Researcher: A glycine at the very tip of the chain, the second of a pair, marks this site on the molybdopterin synthase sulfur carrier subunit from Rhabditina.

The target is MATPVEIRVRFFGKARELMACEETRATIPNTMSYQELKNLIFHELYIDLESIESACILAVDHTYLSDHSTVSLRPYSEVAIIPPLSGG

The starting minibinder is DEELRKKILRLVKRVFKEYGVEEDEEVIEYFQELTLIFVRNKGKGREEILDFVEGFSEKYREVMEKLMELV

In silico complex, binder last:
């Protein structure tokens, strides 16, 4: 059973433009699979980012996540959404 | 952690100058964050990060490789 925690979501590059902000807060379960986290971010919380989902690096507290990872979040954990750099 | 971030920022700017990469603040921020992720992950994800930056520029891959060596 997962407990909700408030986290910080940071947007880089194109994600920052699509969201019109650099950072927001969200309350999500403190434990989930990596795939569940991706679904929450790109298909529930920040659907404006759906178009760049496949290209983004997703990091939790500056840690790279793999497809089979279990994500553990603490109060004020930082989730970074890092899309590819825009080519001019 | 603030000290580590400052060290990485200095390294990014130094390597950018060495490799002739324009010091665009957004690009610097990307490399700073990616380098921090590499350090915090104790080197795991090296090839994934390198492939990520290479998608925009072969020179970016070289820059990232150099940063990984220095940290």
């Amino acid at each position: 059973m997962a407990t909700p925690v408030e986290i910080r979501v940071r947007f880089f590059g194109k994600a920052r433009e699509l969201m019109a902000c650099e950072e927001t807060r969200a309350t999500i379960p403190n434990t989930m699979s990596y795939q569940e986290l991706k679904n929450l971010i790109f298909h529930e919380l920040y659907i404006d980012l759906e178009s760049i989902e496949s290209a983004c690096i997703l990091a939790v507290d500056h840690t790279y996540l793999s497809d089979h990872s279990t994500v553990s979040l603490r109060p004020y954990s930082e989730v970074a959404i890092i899309p590819p750099l825009s080519g001019g | 952690d603030e000290e580590l971030r400052k060290k990485i920022l200095r390294l990014v700017k130094r390597v950018f100058k060495e490799y002739g990469v324009e010091e665009d603040e957004e690009v610097i921020e990307y490399f700073q964050e990616l380098t921090l992720i590499f350090v915090r992950n104790k080197g795991k994800g090296r090839e994934e990060i390198l492939d990520f930056v290479e998608g925009f520029s072969e020179k970016y891959r070289e820059v990232m490789e150099k940063l990984m060596e220095l940290v």

How do they meet?

Modeller: All structures and outcomes here are computed, not measured. The binder's second helix lies across the target's strands, from Arg10 and Phe12 to the loop bearing His62 and Tyr64. Binder Tyr30, Phe52 and Phe56 meet the stretch from Ile82 to Leu85, which leads into the target's tail.

Researcher: Taking that as the working design, what does Glu33→Phe/Asn41→Glu do?

Modeller: Predicted affinity falls. In the second helix, binder Glu33 forms a salt bridge with target Arg10, rests on Phe12 and hydrogen-bonds to His62, while binder Asn41 touches target Thr63 and Tyr64. The variant has no reliable placement, and either mutation could be responsible.

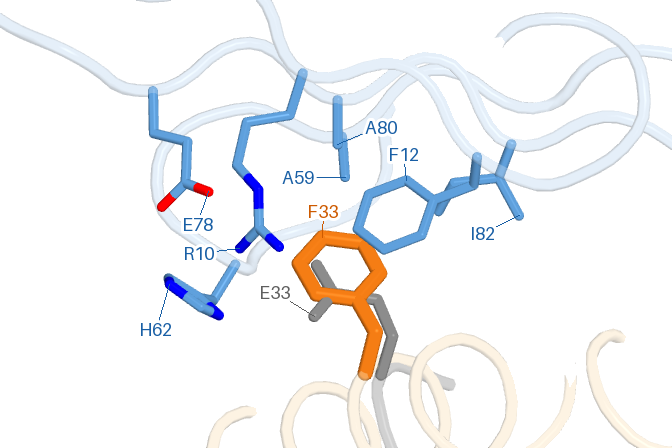
Glu33→Phe near target Arg10, Phe12 and His62, with the old side chain gray, the new one orange and target residues blue. In every panel, a dashed line is a polar contact in that particular model; only those that persist from model to model count as bonds in the text.

Researcher: And Glu33→Ser alone?

Modeller: Predicted binding is reduced, again without a dependable pose. Serine is probably too short to cover target Phe12 or reach the polar groups around it.

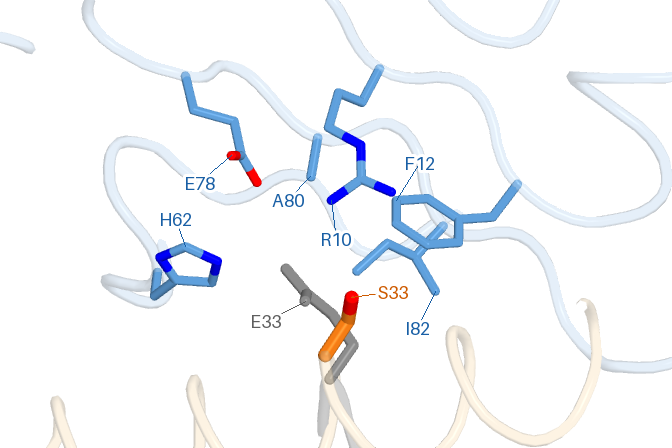
Glu33→Ser beside target Arg10, Phe12 and His62.

Researcher: What about Asp1→Ser/Phe52→Leu?

Modeller: Predicted affinity rises, and this becomes the working design. Binder residue 1 has no lasting target contact either way. In the third helix, Leu52 keeps the phenylalanine's contacts with target Ile57 and Pro84, gives up Ile82 and Pro83, and adds a backbone-to-backbone hydrogen bond with Leu85.

The neighbours adjust too. Binder Tyr30 bonds to the Leu85 backbone but stops packing against Gly13 and Pro83. Binder Phe31 replaces Val27 against Leu85, and Leu34 reaches Ile82. The smaller side chain may let the tail settle closer, although neither mutation is tested alone.

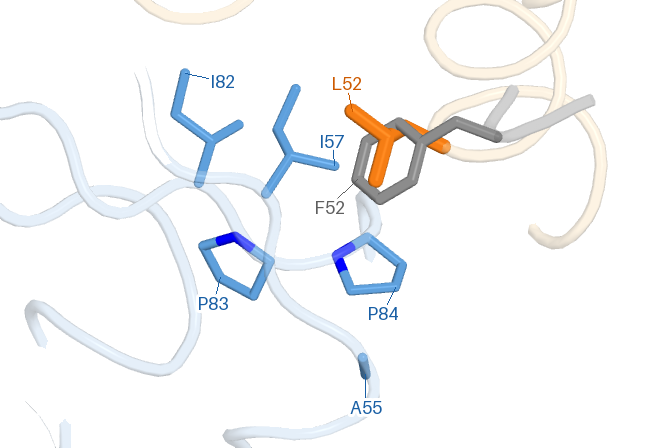
Phe52→Leu among target Ile57, Ile82, Pro83 and Pro84.

Researcher: How does Glu48→Val compare?

Modeller: It is superior by the score and is kept. The glutamate in the binder's third helix touches only target Tyr64, whereas valine meets Ile57 too. A nonpolar side chain plausibly suits this greasy patch better than a charge. Elsewhere, binder Arg5 gains a salt bridge with target Glu78.

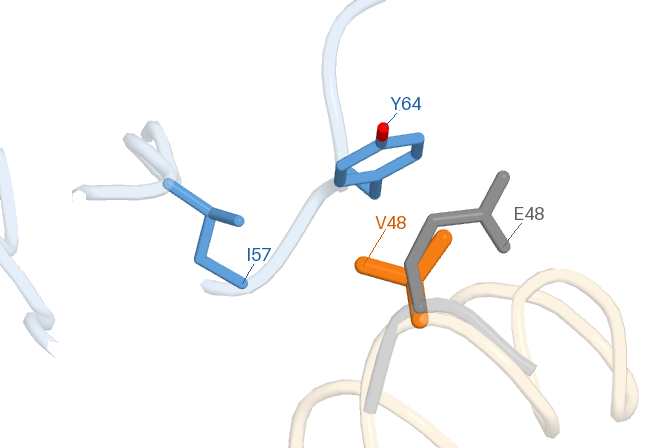
Glu48→Val beside target Ile57 and Tyr64.

Researcher: What happens with Tyr30→Gln/Leu52→Met?

Modeller: Predicted affinity falls sharply. Binder Tyr30 lies against target Phe12, Ile82 and Leu85 and hydrogen-bonds to the backbone of Pro83 and Leu85, while Leu52 holds the same stretch. With both replaced, no convincing pose emerges. Losing the ring is a plausible cause, but methionine may contribute.

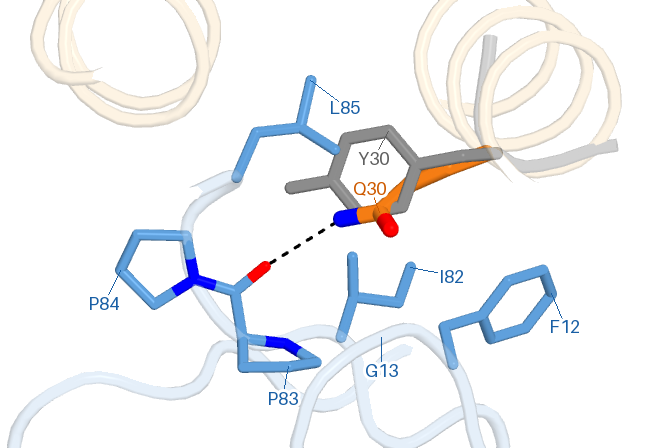
Tyr30→Gln near target Phe12, Ile82, Pro83 and Leu85.

Researcher: And Glu26→Ile?

Modeller: Predicted binding is greatly reduced. Glu26, in the binder's second helix, only grazes target Arg16, yet the variant cannot be placed with confidence. So light a contact does not explain so large an effect.

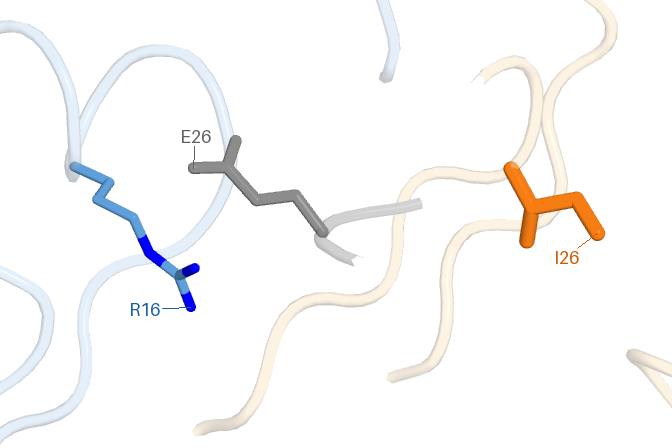
Glu26→Ile near target Arg16, overlaid on the earlier design's pose.

Researcher: What does Glu26→Trp give?

Modeller: It is far inferior by the score, with the pose again uncertain. Since two very different hydrophobic shapes fare alike, the acid may matter, perhaps through longer-range attraction to target Arg16. The working design keeps Glu26.

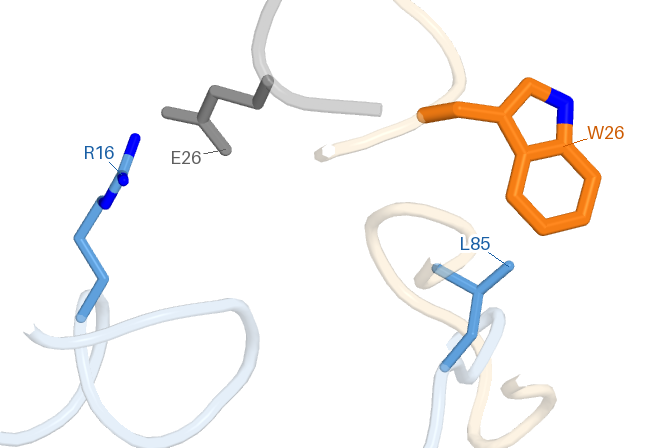
Glu26→Trp near target Arg16 and Leu85, overlaid on the earlier design's pose.

Researcher: What comes of Lys13→Arg/Phe56→Leu?

Modeller: Predicted binding is improved, so both carry forward. Position 13, in the binder's first helix, has no stable target contact with either side chain. In a binder loop, Phe56 spans target Leu85, Ser86 and Gly87, whereas Leu56 touches only Gly87. Binder Asn41 also leaves target Thr63. These losses do not account for the gain, and the credit cannot be divided.

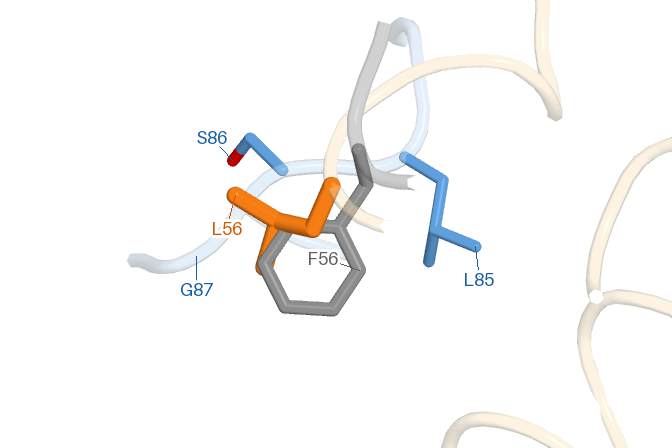
Phe56→Leu beside target Leu85, Ser86 and Gly87.

Researcher: How about Phe31→Tyr?

Modeller: Predicted affinity rises, and tyrosine joins the working design. Phe31, in the binder's second helix, rests on target Leu85, but Tyr31 shows no persistent contact in this round. Binder Val48 also slips off target Tyr64. The hydroxyl might suit a partly exposed position, though the contacts supply no reason.

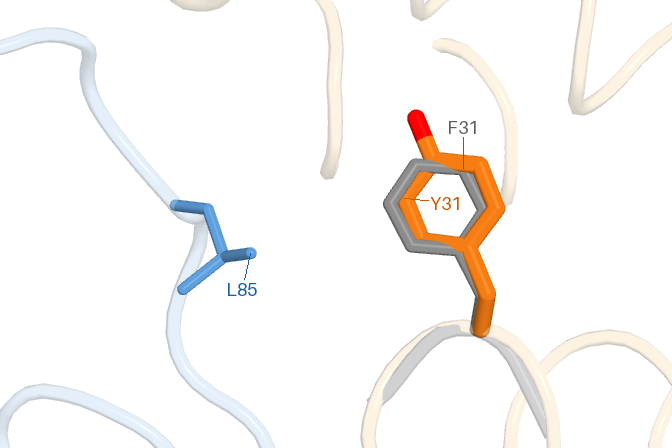
Phe31→Tyr near target Leu85.

Researcher: And Lys66→Arg?

Modeller: Predicted binding is essentially unchanged, so lysine stays. The swap preserves the charge in the binder's fourth helix, and neither residue engages the target consistently.

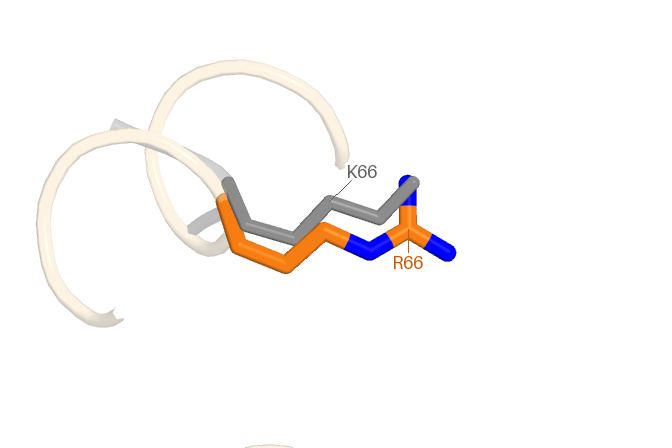
Lys66→Arg, with no target residue close enough to draw.

Researcher: What does Asn41→Arg do?

Modeller: Predicted affinity falls, and the mutation is dropped. Binder Asn41 now hydrogen-bonds to the backbone of target His62 and leans on Tyr64. Arginine keeps only the Tyr64 contact. Binder Arg40 gains a bond to the backbone of target Asp61, and Val48 returns to Tyr64, but these apparently do not compensate. A long side chain may be poorly suited to bonding with backbone so close by.

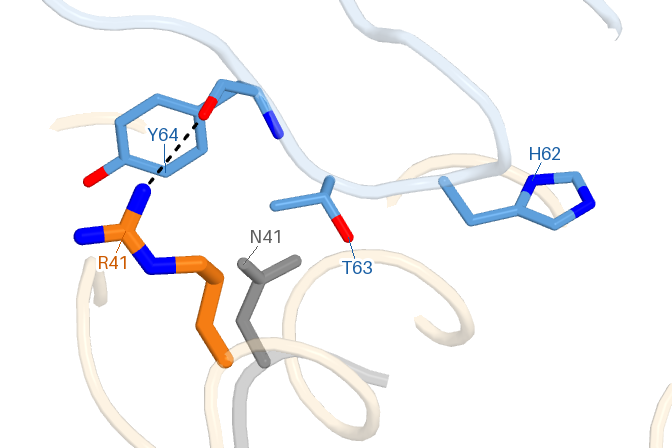
Asn41→Arg beside target His62, Thr63 and Tyr64.

Researcher: How does Tyr30→Ile fare?

Modeller: Predicted binding is much reduced. Binder Ile30 still touches target Phe12 and Leu85, but loses tyrosine's contact with Ile82 and its hydrogen bond to the Pro83 backbone. This single mutation suggests that hydrophobicity alone is insufficient here, and that the ring's reach and its hydroxyl are valuable.

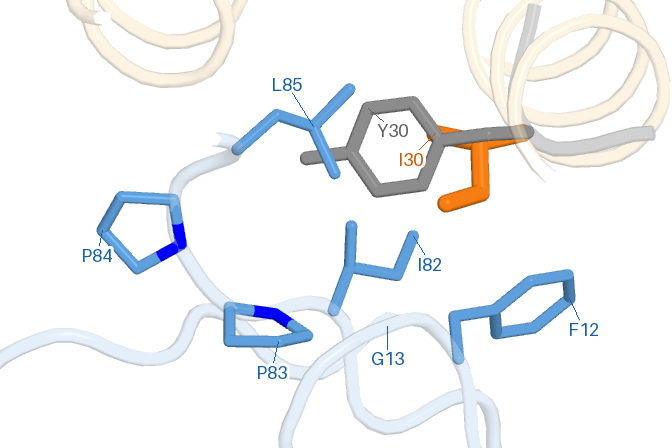
Tyr30→Ile among target Phe12, Ile82, Pro83 and Leu85.

Researcher: What about Arg40→Lys/Asn41→Ser?

Modeller: The pair is superior by the score and enters the working design. Binder Lys40 lies against target His62, as arginine does. Ser41 hydrogen-bonds to the backbone of target Tyr64, replacing asparagine's bond to His62 and its packing on Tyr64. Binder Val48 regains Tyr64. A short polar residue seems to fit this loop, but lysine could share the credit.

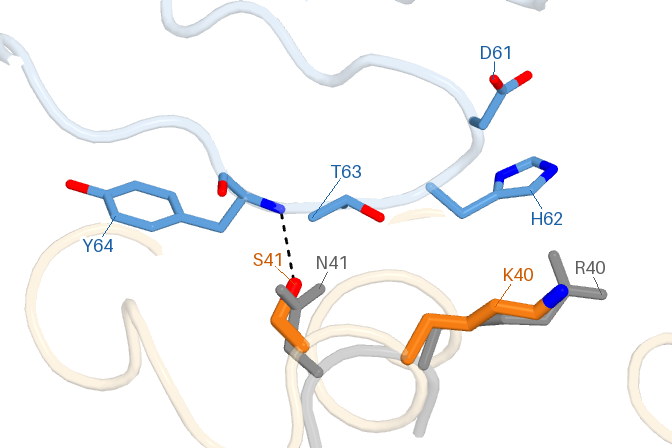
Arg40→Lys/Asn41→Ser beside target Asp61, His62, Thr63 and Tyr64.

Researcher: And Arg5→Glu/Glu33→Arg?

Modeller: Predicted affinity falls, so neither is kept. Glu5 removes a positive charge in the binder's first helix near target Arg10, and merely brushes His62. Arg33 retains the Phe12 contact and His62 hydrogen bond, packs against His62 and pairs with target Glu78. However, it replaces the salt bridge to Arg10 with a like charge. That repulsion may be the cost, though the mutations are not separated.

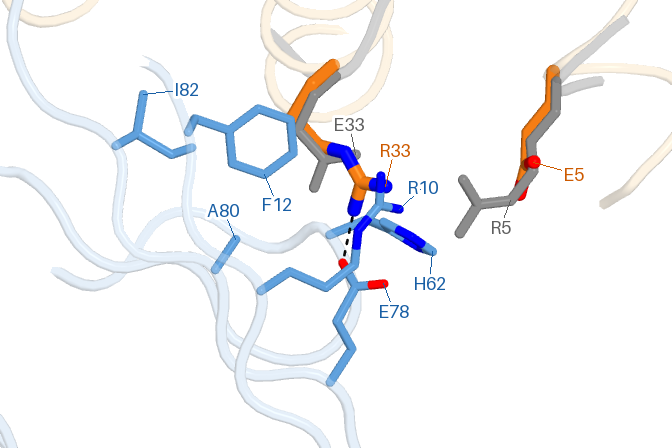
Arg5→Glu/Glu33→Arg near target Arg10, Phe12, His62 and Glu78.

Researcher: What follows from Lys17→Arg/Glu33→Val?

Modeller: Predicted binding is about unchanged, and the working design stands. Position 17, in the binder's first helix, holds no regular contact either way. Val33 loses the polar links to target Arg10 and His62 but still covers Phe12. Those links therefore look dispensable in this setting. Packing on Phe12 may be what serine lacks, although that mutation belongs to an earlier design.

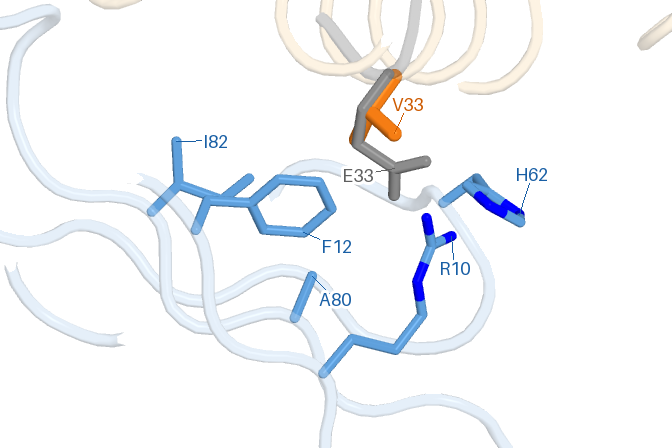
Glu33→Val beside target Arg10, Phe12 and His62.

Researcher: And Leu36→Ile?

Modeller: Predicted affinity holds level, and leucine remains. Both isomers reach target His62 from the binder's second helix, so the branching appears to matter little.

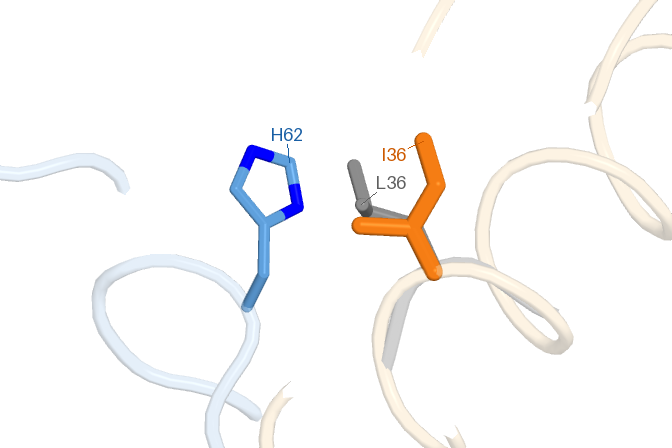
Leu36→Ile beside target His62.

Researcher: What does Ser57→Gly change?

Modeller: The variant is comparable by the score and is not adopted. This binder loop position has no settled target contact with either residue. Neighbouring Leu56 picks up target Leu85 and Ser86, perhaps through added flexibility, without a predicted benefit.

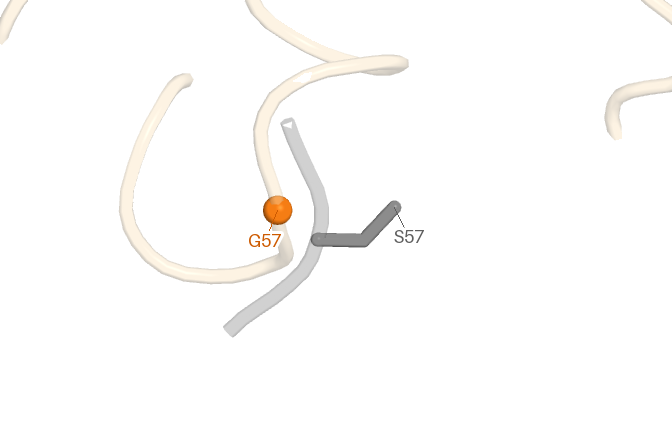
Ser57→Gly, with no target residue near enough to show.

Researcher: How about Glu33→Gln/Val53→Ile?

Modeller: Predicted binding is effectively unchanged, so both are set aside. Binder Gln33 loses the salt bridge to target Arg10, but stays on Phe12 and hydrogen-bonds to His62 and Glu78. In the binder's third helix, Ile53 loses valine's faint contact with target Leu85. Binder Leu56 gains Leu85 and Ser86, while Leu34 leaves Ile82 and Tyr60 leaves Leu85. The exchanges may roughly cancel.

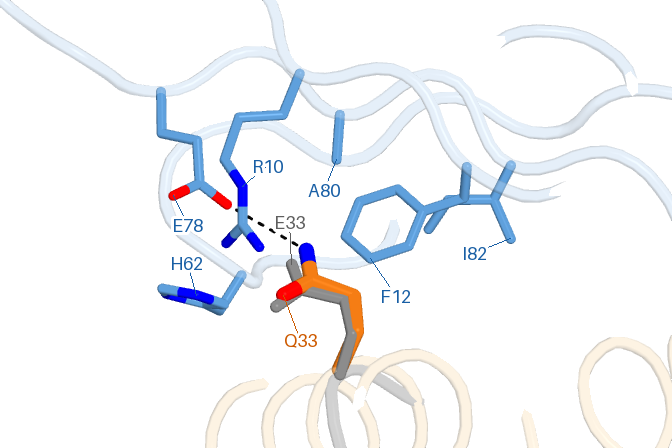
Glu33→Gln near target Arg10, Phe12, His62 and Glu78.

Researcher: Which design is best overall?

Modeller: The one carrying Asp1→Ser/Lys13→Arg/Phe31→Tyr/Arg40→Lys/Asn41→Ser/Glu48→Val/Phe52→Leu/Phe56→Leu. Its predicted binding is greatly improved over the start, and its interface is modelled with confidence.

Its sequence is SEELRKKILRLVRRVFKEYGVEEDEEVIEYYQELTLIFVKSKGKGREVILDLVEGLSEKYREVMEKLMELV

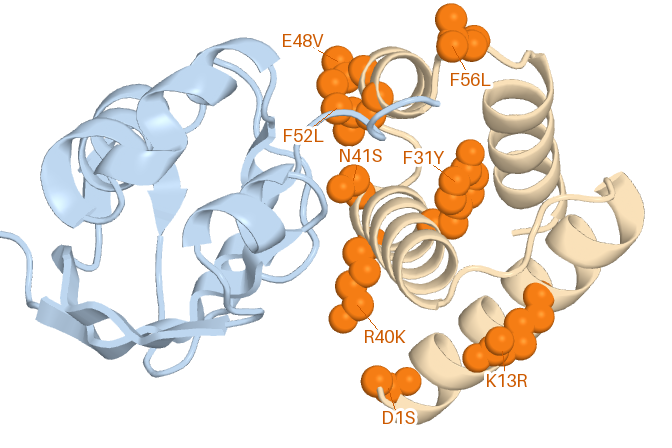
The final complex, with the target pale blue, the binder pale orange and side chains that differ from the start as orange spheres.

Researcher: So what does this target want from a binder?

Modeller: The predictions favor tyrosine at binder position 30, spanning target Phe12, Ile82 and Leu85 and bonding to the tail's backbone. Around it they favor moderate-sized nonpolar residues: Leu34 on target Ile82, Val48 on Ile57 and Tyr64, and Leu52 on Ile57 and Pro84, with its backbone bonded to Leu85. Binder Val27, Tyr31 and Tyr60 also meet target Leu85 in the final model, though those contacts come and go.

Along the target's His62 loop, binder Leu36, Ile37 and Lys40 supply packing, and a short polar residue at 41 reaches the backbone. Near target Arg10 and Arg16, the favored design keeps the binder acids Glu26, Glu29 and Glu33, although Glu29 is never varied. Position 33 seems chiefly to need a side chain that covers Phe12, with valine and glutamine tolerated in the pairs tried.

The predictions argue against replacing binder Tyr30, and against bulky hydrophobic residues at 26, serine at 33 and arginine at 41. Less certainly, they disfavor phenylalanine or arginine at 33. Extra contacts alone do not guarantee higher predicted affinity.